# Designing a minibinder for a bacterial repeat protein

The target is a tetratricopeptide repeat protein, or possibly one domain of it, from an unidentified bacterial endosymbiont. Its site spans several helices and their neighbouring loops, mixing aromatic, aliphatic and polar side chains.

Target sequence: MPKDYKAATQWFHKAAEQGYAPAQGLLGFMYTTGQGVPKDYTVAIEWFQKAAQQGDAPAQNNLGAVYDGGLGVPKDYKLATQWFRKAAEQGYASAQYNLGIMYETGRGVSKSDATAVYWYLEASTHGDEGAKKRLEALRLSKRWDGKKPLTKQVDLPLNACTPCFQR

The binder is an 86-residue helical miniprotein whose position on the target is initially uncertain.

Starting sequence: QKSKLEKAMAELIFLLAELFKELEKAKKQGKPIPKHKVAAAYEKAYNALFKVDIGKDDDDDDEDVEKLEKAKEALKKAIEELKKAQ

Computed backbone of the complex, before any changes:
């Protein structure tokens, strides 16, 4: 069965130029891998930014990963955390896990096990296996008592929407 | 092997394009979108692709291919759900 991978790439370009955020995010990823286009981190970041600014959670998470890893740009943990938070607040499990890691390690934010646990619990609710493993590790090392952290212990904005992360 | 991994990635990208076509069609028709399943399939596919290139894991190509194949199955199911909503 012939699959025209160039046609898929052309479709992504057309959809992305029309402003479809998911297509913009996927096109950005294609430029990071060189699938259907020459690899180009600068172009990839430009497409990720367009999708992320429209609220596309996977693109926001990928921008976070780019700045956390310094891929095509200098490392910037504060900016990485900001992008991870935007995706995490939308319920994107991978970003919730990544934000938990940032709080557990103090990257771009003040270290906070309570805040890390809060985000790992949200990610685990959405099926993130890495978050479940981190929660177990924290419990076994007695850094977490197994109970949901109190709101006052967690570094959230004043208008944080806890119910928004439950579904 | 590199060509096996590249083929799996390309097939996943093709399925993502198909998913977006069906999403656009469903949105223009005002039909219900199974939002949770579509989001889950998209997330799984995106994470599988992104881990291959910018992840730090020392996984071999066979584990990466397996993750990509599982993501393809999730995409196929989400596409079927979108078509059923017609």
């Amino acid at each position: 069965m012939p699959k025209d991978y160039k046609a898929a790439t052309q479709w992504f370009h057309k959809a992305a130029e029309q402003g479809y955020a998911p297509a913009q995010g996927l096109l950005g990823f294609m430029y990071t891998t060189g699938q259907g286009v020459p690899k180009d981190y600068t172009v990839a970041i430009e497409w990720f930014q367009k999708a992320a600014q429209q609220g596309d959670a996977p693109a926001q998470n990928n921008l976070g990963a780019v700045y956390d890893g310094g891929l095509g740009v200098p490392k910037d943990y504060k900016l990485a955390t900001q992008w991870f938070r935007k995706a995490a607040e939308q319920g994107y499990a991978s970003a919730q896990y990544n934000l938990g890691i940032m709080y557990e390690t103090g990257r771009g934010v003040s270290k906070s096990d309570a805040t890390a646990v809060y985000w790992y619990l949200e990610a685990s609710t959405h099926g993130d296996e890495g978050a479940k493993k981190r929660l177990e590790a924290l419990r076994l090392s007695k850094r977490w008592d197994g109970k949901k952290p109190l709101t006052k212990q967690v570094d959230l904005p004043l208008n944080a929407c806890t119910p928004c992360f439950q579904r | 092997q590199k060509s096996k991994l590249e083929k799996a990635m390309a097939e996943l990208i093709f399925l993502l394009a198909e998913l977006f076509k069906e999403l656009e069609k469903a949105k223009k028709q005002g039909k219900p979108i199974p939002k949770h399943k579509v989001a889950a399939a998209y997330e799984k596919a995106y994470n599988a692709l992104f881990k291959v290139d910018i992840g730090k894991d020392d996984d071999d190509d066979d584990e990466d291919v397996e993750k990509l194949e599982k993501a393809k199955e999730a995409l196929k199911k989400a596409i079927e759900e979108l078509k059923k909503a017609q």

All structures and binding effects here are computed predictions, not experimental measurements. Each trial edits the binder and is compared with the incumbent, the best design so far.

## Trial 1

Problem: What does A10L/E24D/E43S do, with edits in the first and second helices?

Solution: The combination is predicted to be neutral, and the starting design remains the incumbent. The binder still cannot be placed reliably, so there are no contacts to interpret.

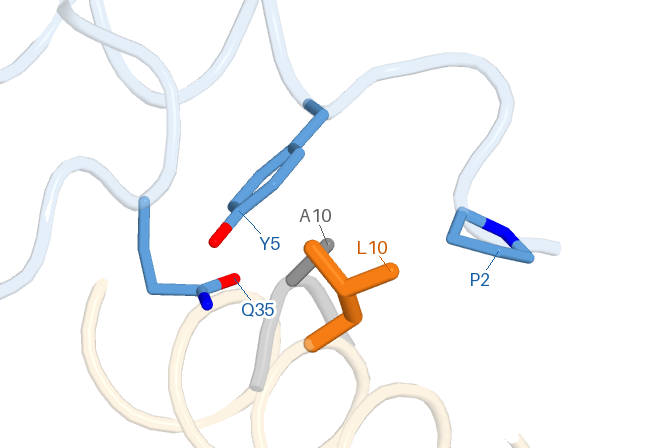
A10L near target Pro2, Tyr5 and Gln35, with the old side chain gray, the new one orange and target residues blue. Throughout, dashed lines are the polar contacts of just the one model drawn; the description keeps to bonds found in a majority of the models.

## Trial 2

Problem: How does F50S/D53Q/I54F, all in the second helix, affect binding?

Solution: Predicted affinity increases greatly, giving a new incumbent with a defined pose. Binder Ser50 hydrogen-bonds to target Asn62. Binder Gln53 lies against target Phe29 and Thr33 and hydrogen-bonds to the backbone of Thr32. Binder Phe54 nestles among target Phe29, Thr32, Phe48, Asn62, Ala65, Val66 and Leu71. An aromatic anchor beside small or uncharged polar groups plausibly suits this surface, though the trial cannot divide the credit.

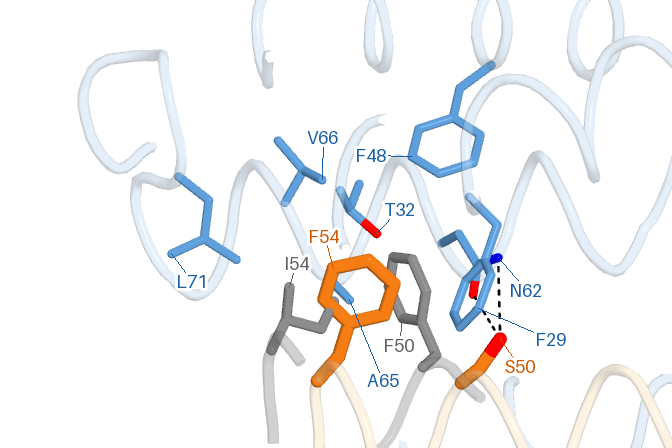
I54F and F50S with target Phe29, Thr32, Phe48, Asn62, Ala65, Val66 and Leu71.

## Trial 3

Problem: What follows from K67R, an exchange of positive residues in the third helix?

Solution: The design is predicted to bind more tightly and becomes the incumbent. Neither side chain holds a lasting contact with the target, so any effect is probably indirect. Elsewhere, binder Tyr46 meets target Phe29 and binder Glu63 forms a salt bridge with target Lys133, while contacts with target Gln35 and Val66 disappear.

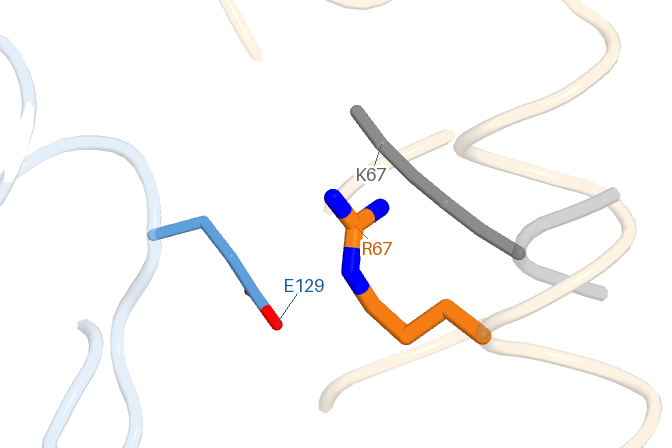
K67R near target Glu129.

## Trial 4

Problem: What happens when Q53N shortens an amide side chain in the second helix?

Solution: The variant is a poorer predicted binder, so Gln53 stays. Binder Asn53 still meets target Phe29, adds Thr33 and hydrogen-bonds to Thr32, but glutamine's bond to the Thr32 backbone is gone. The bridge from binder Glu63 to target Lys133 also breaks. Glutamine's longer reach may allow a better seating.

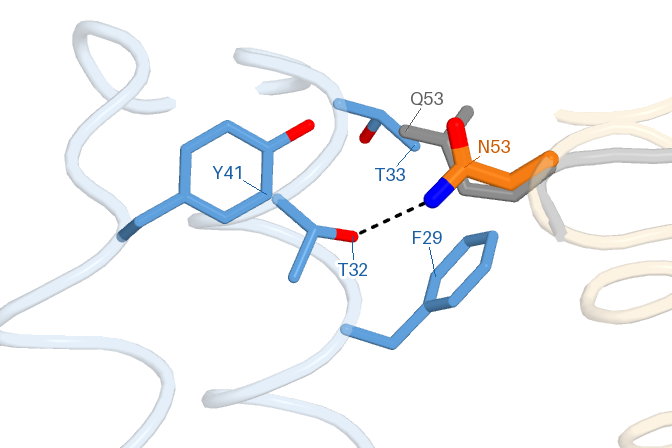
Q53N with target Phe29, Thr32, Thr33 and Tyr41.

## Trial 5

Problem: How does the binder fare with E6R/L16Y/D57E, in the first helix and the loop after the second?

Solution: Predicted affinity decreases sharply, the pose becomes uncertain, and the edits are dropped. In the incumbent, binder Glu6 grazes target Tyr5, binder Leu16 rests against target Leu26, and binder Asp57 touches and hydrogen-bonds to target Tyr97. Reversing a charge, adding bulk or lengthening the acid could each disturb the fit.

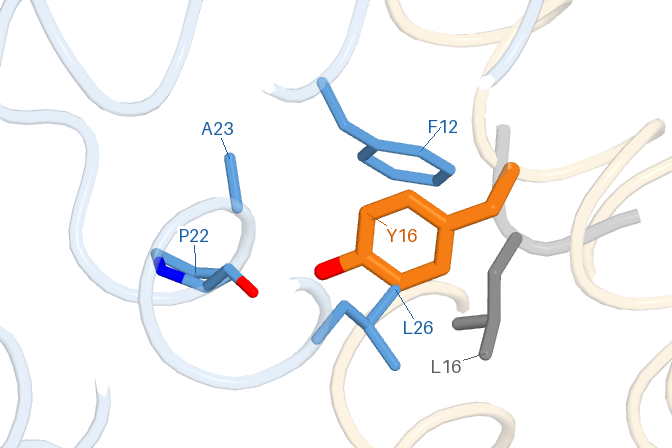
L16Y with target Phe12, Pro22, Ala23 and Leu26.

## Trial 6

Problem: What is the effect of F54Q, a ring-to-amide edit at the end of the second helix?

Solution: It is predicted to be strongly deleterious, and Phe54 is retained. The ring touches target Thr32, Asn62, Ala65 and Leu71, whereas glutamine keeps only Ala65. Contacts gained elsewhere with target Gln35 and Thr32 do not compensate. This isolated edit suggests that the largely nonpolar pocket needs a bulky hydrophobic occupant.

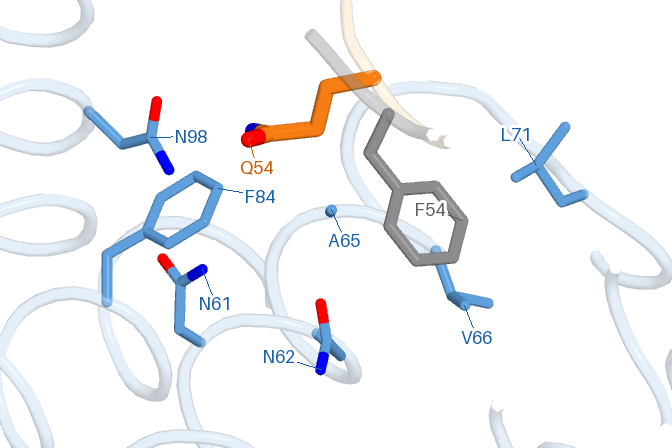
F54Q with target Asn62, Ala65, Val66 and Leu71.

## Trial 7

Problem: What comes of E43W, which puts a large aromatic group in the second helix?

Solution: The result is a better predicted binder and the new incumbent. Binder Glu43 only brushes target Pro58 and Tyr92, while Trp43 spreads across target Ala57, Pro58, Gln90, Gly91 and Tyr92. Its broad indole probably covers this uncharged patch better than a carboxylate, which prefers to remain in water.

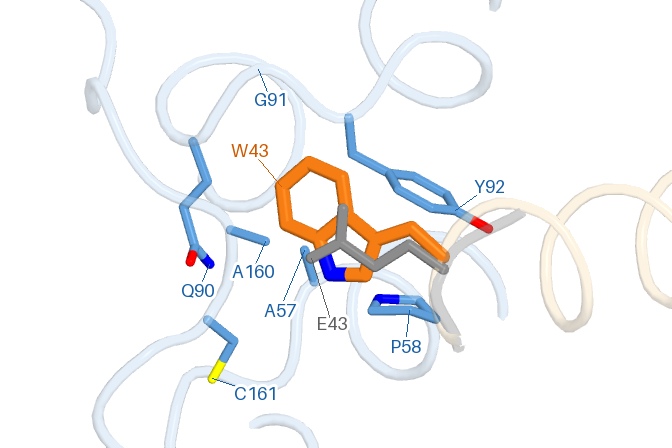
E43W with target Ala57, Pro58, Gln90, Gly91 and Tyr92.

## Trial 8

Problem: How does K56H, in the loop after the second helix, compare?

Solution: Predicted affinity is essentially unchanged, and Lys56 stays. The lysine bridges to target Asp68 but sits near the like charge of target Arg107. Histidine gives up both and leans on target Tyr97, while binder Asp59 loses its bridge to target Lys133. Gains and losses may cancel.

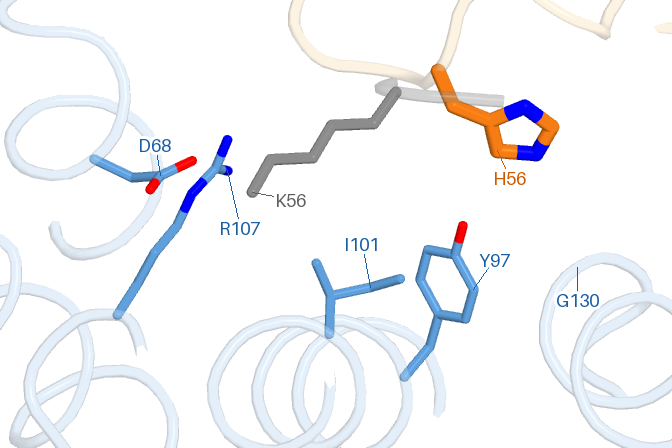
K56H with target Asp68, Tyr97, Ile101 and Arg107.

## Trial 9

Problem: What does the charge reversal K35D, early in the second helix, do?

Solution: It is predicted to be neutral and is not kept. Binder Lys35 has no persistent partner, while Asp35 touches target Thr162. That contact outside the main site apparently adds little.

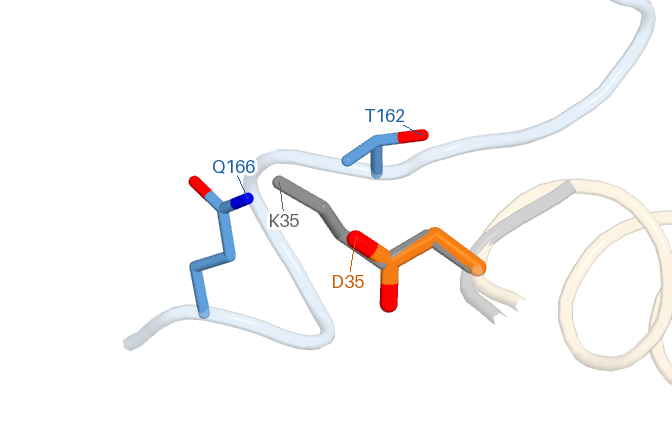
K35D with target Thr162 and Gln166.

## Trial 10

Problem: What happens when F20Y adds a hydroxyl to a ring in the first helix?

Solution: The design is predicted to bind more weakly, so Phe20 remains. Binder Phe20 sits among target Trp11, Phe12, Tyr20, Pro22 and Leu26; tyrosine keeps all but Leu26. Binder Tyr42 also leaves target Leu26, and binder Tyr46 trades a hydrogen bond with target Asn62 for one with the Leu26 backbone. The hydroxyl may be hard to accommodate in this hydrophobic cluster.

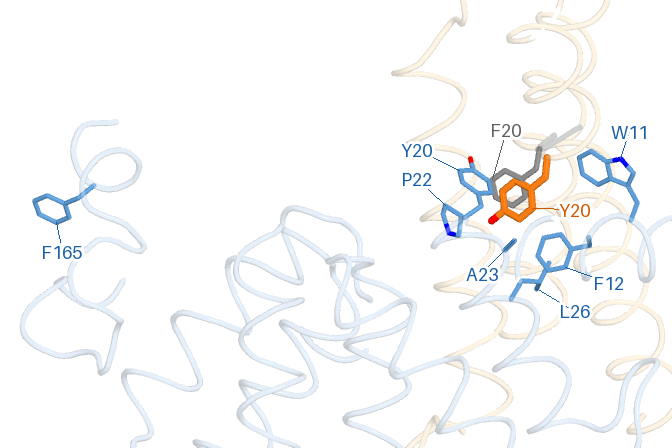
F20Y with target Trp11, Phe12, Tyr20, Pro22 and Leu26.

## Trial 11

Problem: What about F20Y/D59S, which pairs that edit with one in the loop?

Solution: Predicted affinity decreases, and the incumbent stands. This time the new tyrosine keeps target Leu26 and hydrogen-bonds to the backbone of target Pro22, but binder Ser59 loses aspartate's bridge to target Lys133. Binder Tyr46 again rearranges its hydrogen bonds. Both tyrosine variants fall behind, which suggests the hydroxyl is unwelcome even with a partner, although D59S may contribute here.

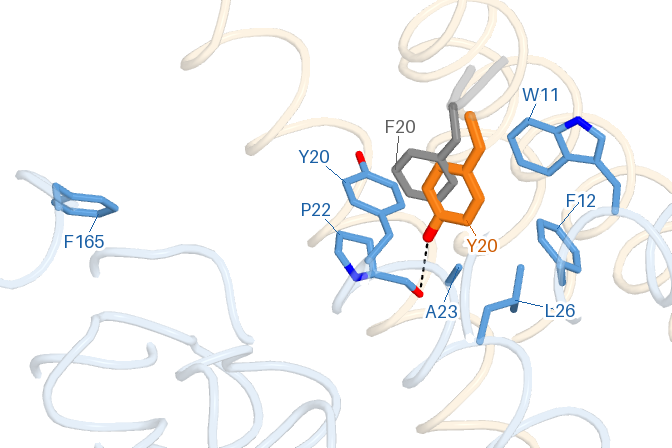
F20Y with target Trp11, Phe12, Tyr20, Pro22, Ala23 and Leu26.

## Trial 12

Problem: How does L16Y, in the first helix, behave on its own?

Solution: The edit is predicted to be neutral, and Leu16 stays. Binder Tyr16 keeps target Leu26, adds Phe12 and hydrogen-bonds to the Pro22 backbone. Perhaps offsetting this, binder Tyr42 and Tyr46 lose target Leu26, and Tyr46 loses its bond to target Asn62. The large drop in trial 5 therefore probably involves E6R, D57E or the combination.

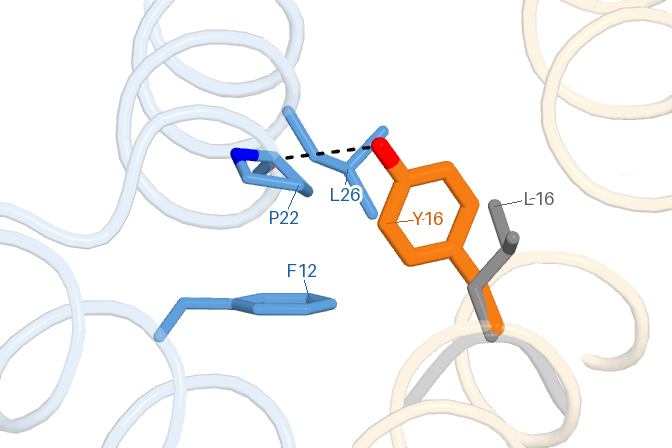
L16Y with target Phe12, Pro22 and Leu26.

## Trial 13

Problem: What results from L23A/L49I, in the first and second helices?

Solution: Predicted binding is about the same, so neither edit is kept. Binder Leu23 only skims target Tyr20, leaving little for alanine to lose. Binder Ile49 meets target Phe29 as leucine does. Binder Met9 loses target Phe29 and binder Asp59 loses target Lys133, at no evident net cost.

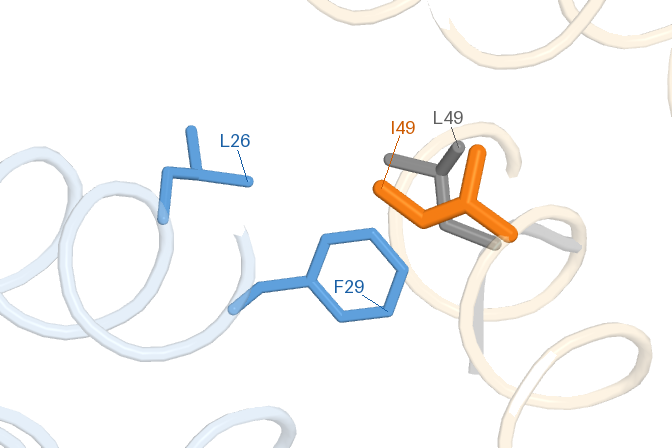
L49I with target Leu26 and Phe29.

## Trial 14

Problem: What is the effect of F14Q/Y46M, replacing a ring in each of the first two helices?

Solution: The pair is predicted to be beneficial and becomes the incumbent. Binder Phe14 lies against target Asp4, which Gln14 scarcely reaches. Binder Met46 keeps target Leu26 and Pro58 but gives up tyrosine's packing and hydrogen bonds with target Asn62 and the Gly25 backbone. Binder Tyr42 loses target Leu26.

These losses do not explain the gain. Flexible methionine may fit more easily, or glutamine may suit a position beside an acid; neither edit is tested alone.

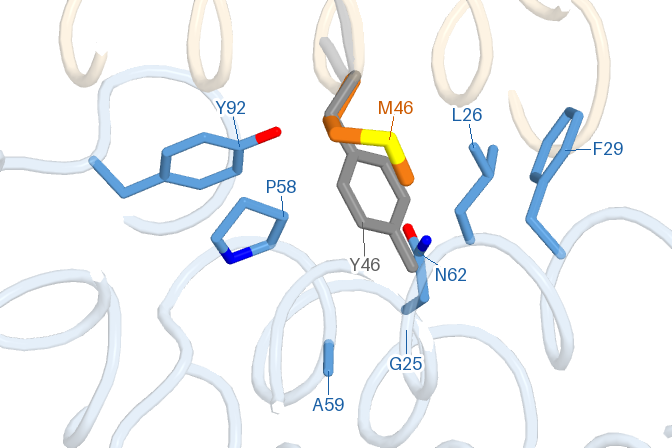
Y46M with target Gly25, Leu26, Phe29, Pro58 and Asn62.

## Trial 15

Problem: How does K21Y, in the first helix, affect the design?

Solution: Predicted affinity holds level, and Lys21 remains. Lysine lies along target Trp11, whereas tyrosine reaches target Met1 and Pro2 and hydrogen-bonds to the Met1 backbone. Binder Asp59 loses its bridge to target Lys133. Contacts with a possibly mobile chain end may merely replace what is lost.

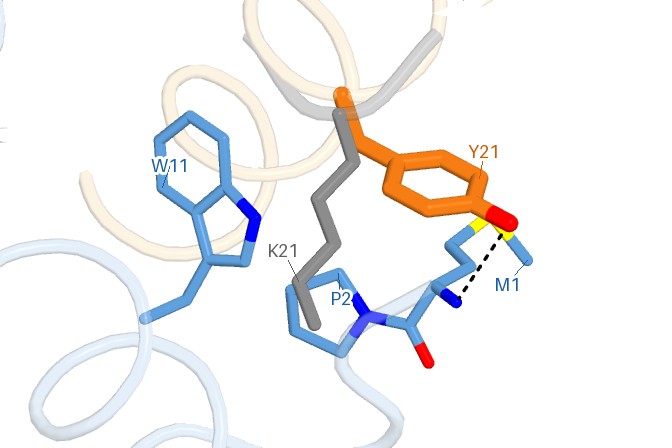
K21Y with target Met1, Pro2 and Trp11.

## Trial 16

Problem: What does E6F/K35E/A39G do across the first two helices?

Solution: The set is predicted to be neutral and is not adopted. Binder Glu6 grazes target Gln35, and Phe6 adds only a glancing touch on target Tyr5. Binder positions 35 and 39 have no lasting contacts before or after, so these edits probably lie too far out to matter.

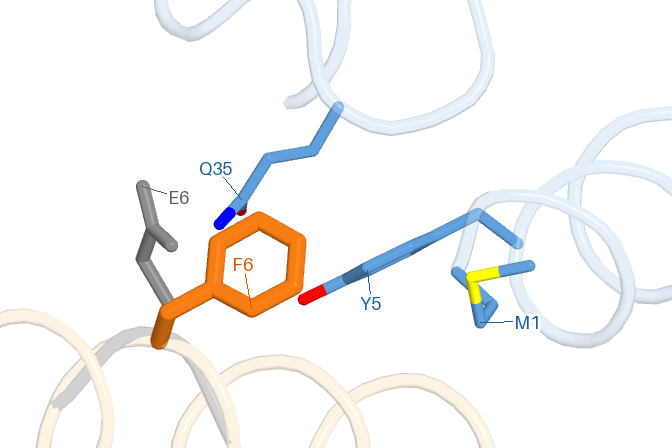
E6F with target Met1, Tyr5 and Gln35.

## What this target wants

The best design comes from trial 14 and carries F14Q/E43W/Y46M/F50S/D53Q/I54F/K67R. It is a far better predicted binder than the start, with a confidently modelled interface.

Final sequence: QKSKLEKAMAELIQLLAELFKELEKAKKQGKPIPKHKVAAAYWKAMNALSKVQFGKDDDDDDEDVERLEKAKEALKKAIEELKKAQ

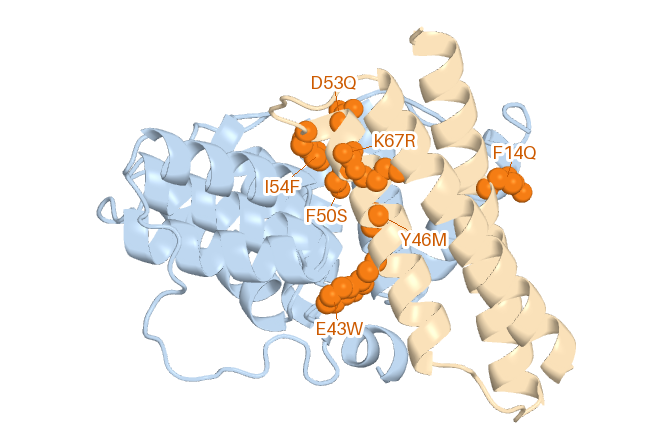
The final complex, with the target pale blue, the binder pale orange and side chains that differ from the start as orange spheres.

The predictions favor hydrophobic anchors on separate patches: binder Phe20 against target Trp11, Phe12 and Leu26; binder Trp43 over target Pro58 and Tyr92; and binder Phe54 beside target Ala65, Val66 and Leu71. Between them, binder Ile13, Leu16, Met46 and Leu49 supply nonpolar cover for target Leu26 and Phe29.

Among polar residues, the predictions favor binder Gln53, long enough to reach the backbone of target Thr32, and Arg67, whose benefit appears indirect. Binder Ser50 hydrogen-bonds to target Asn62, though its contribution is not isolated. Salt bridges from binder Lys51, Lys56, Asp59 and Glu63 reach target Asp128, Asp68 and Lys133, but those from Lys56 and Asp59 can be lost with little predicted change.

The predictions argue against a polar replacement for binder Phe54, a hydroxyl on Phe20, a shorter amide at position 53 and the combination E6R/L16Y/D57E. Extra contacts at the margins bring little predicted benefit.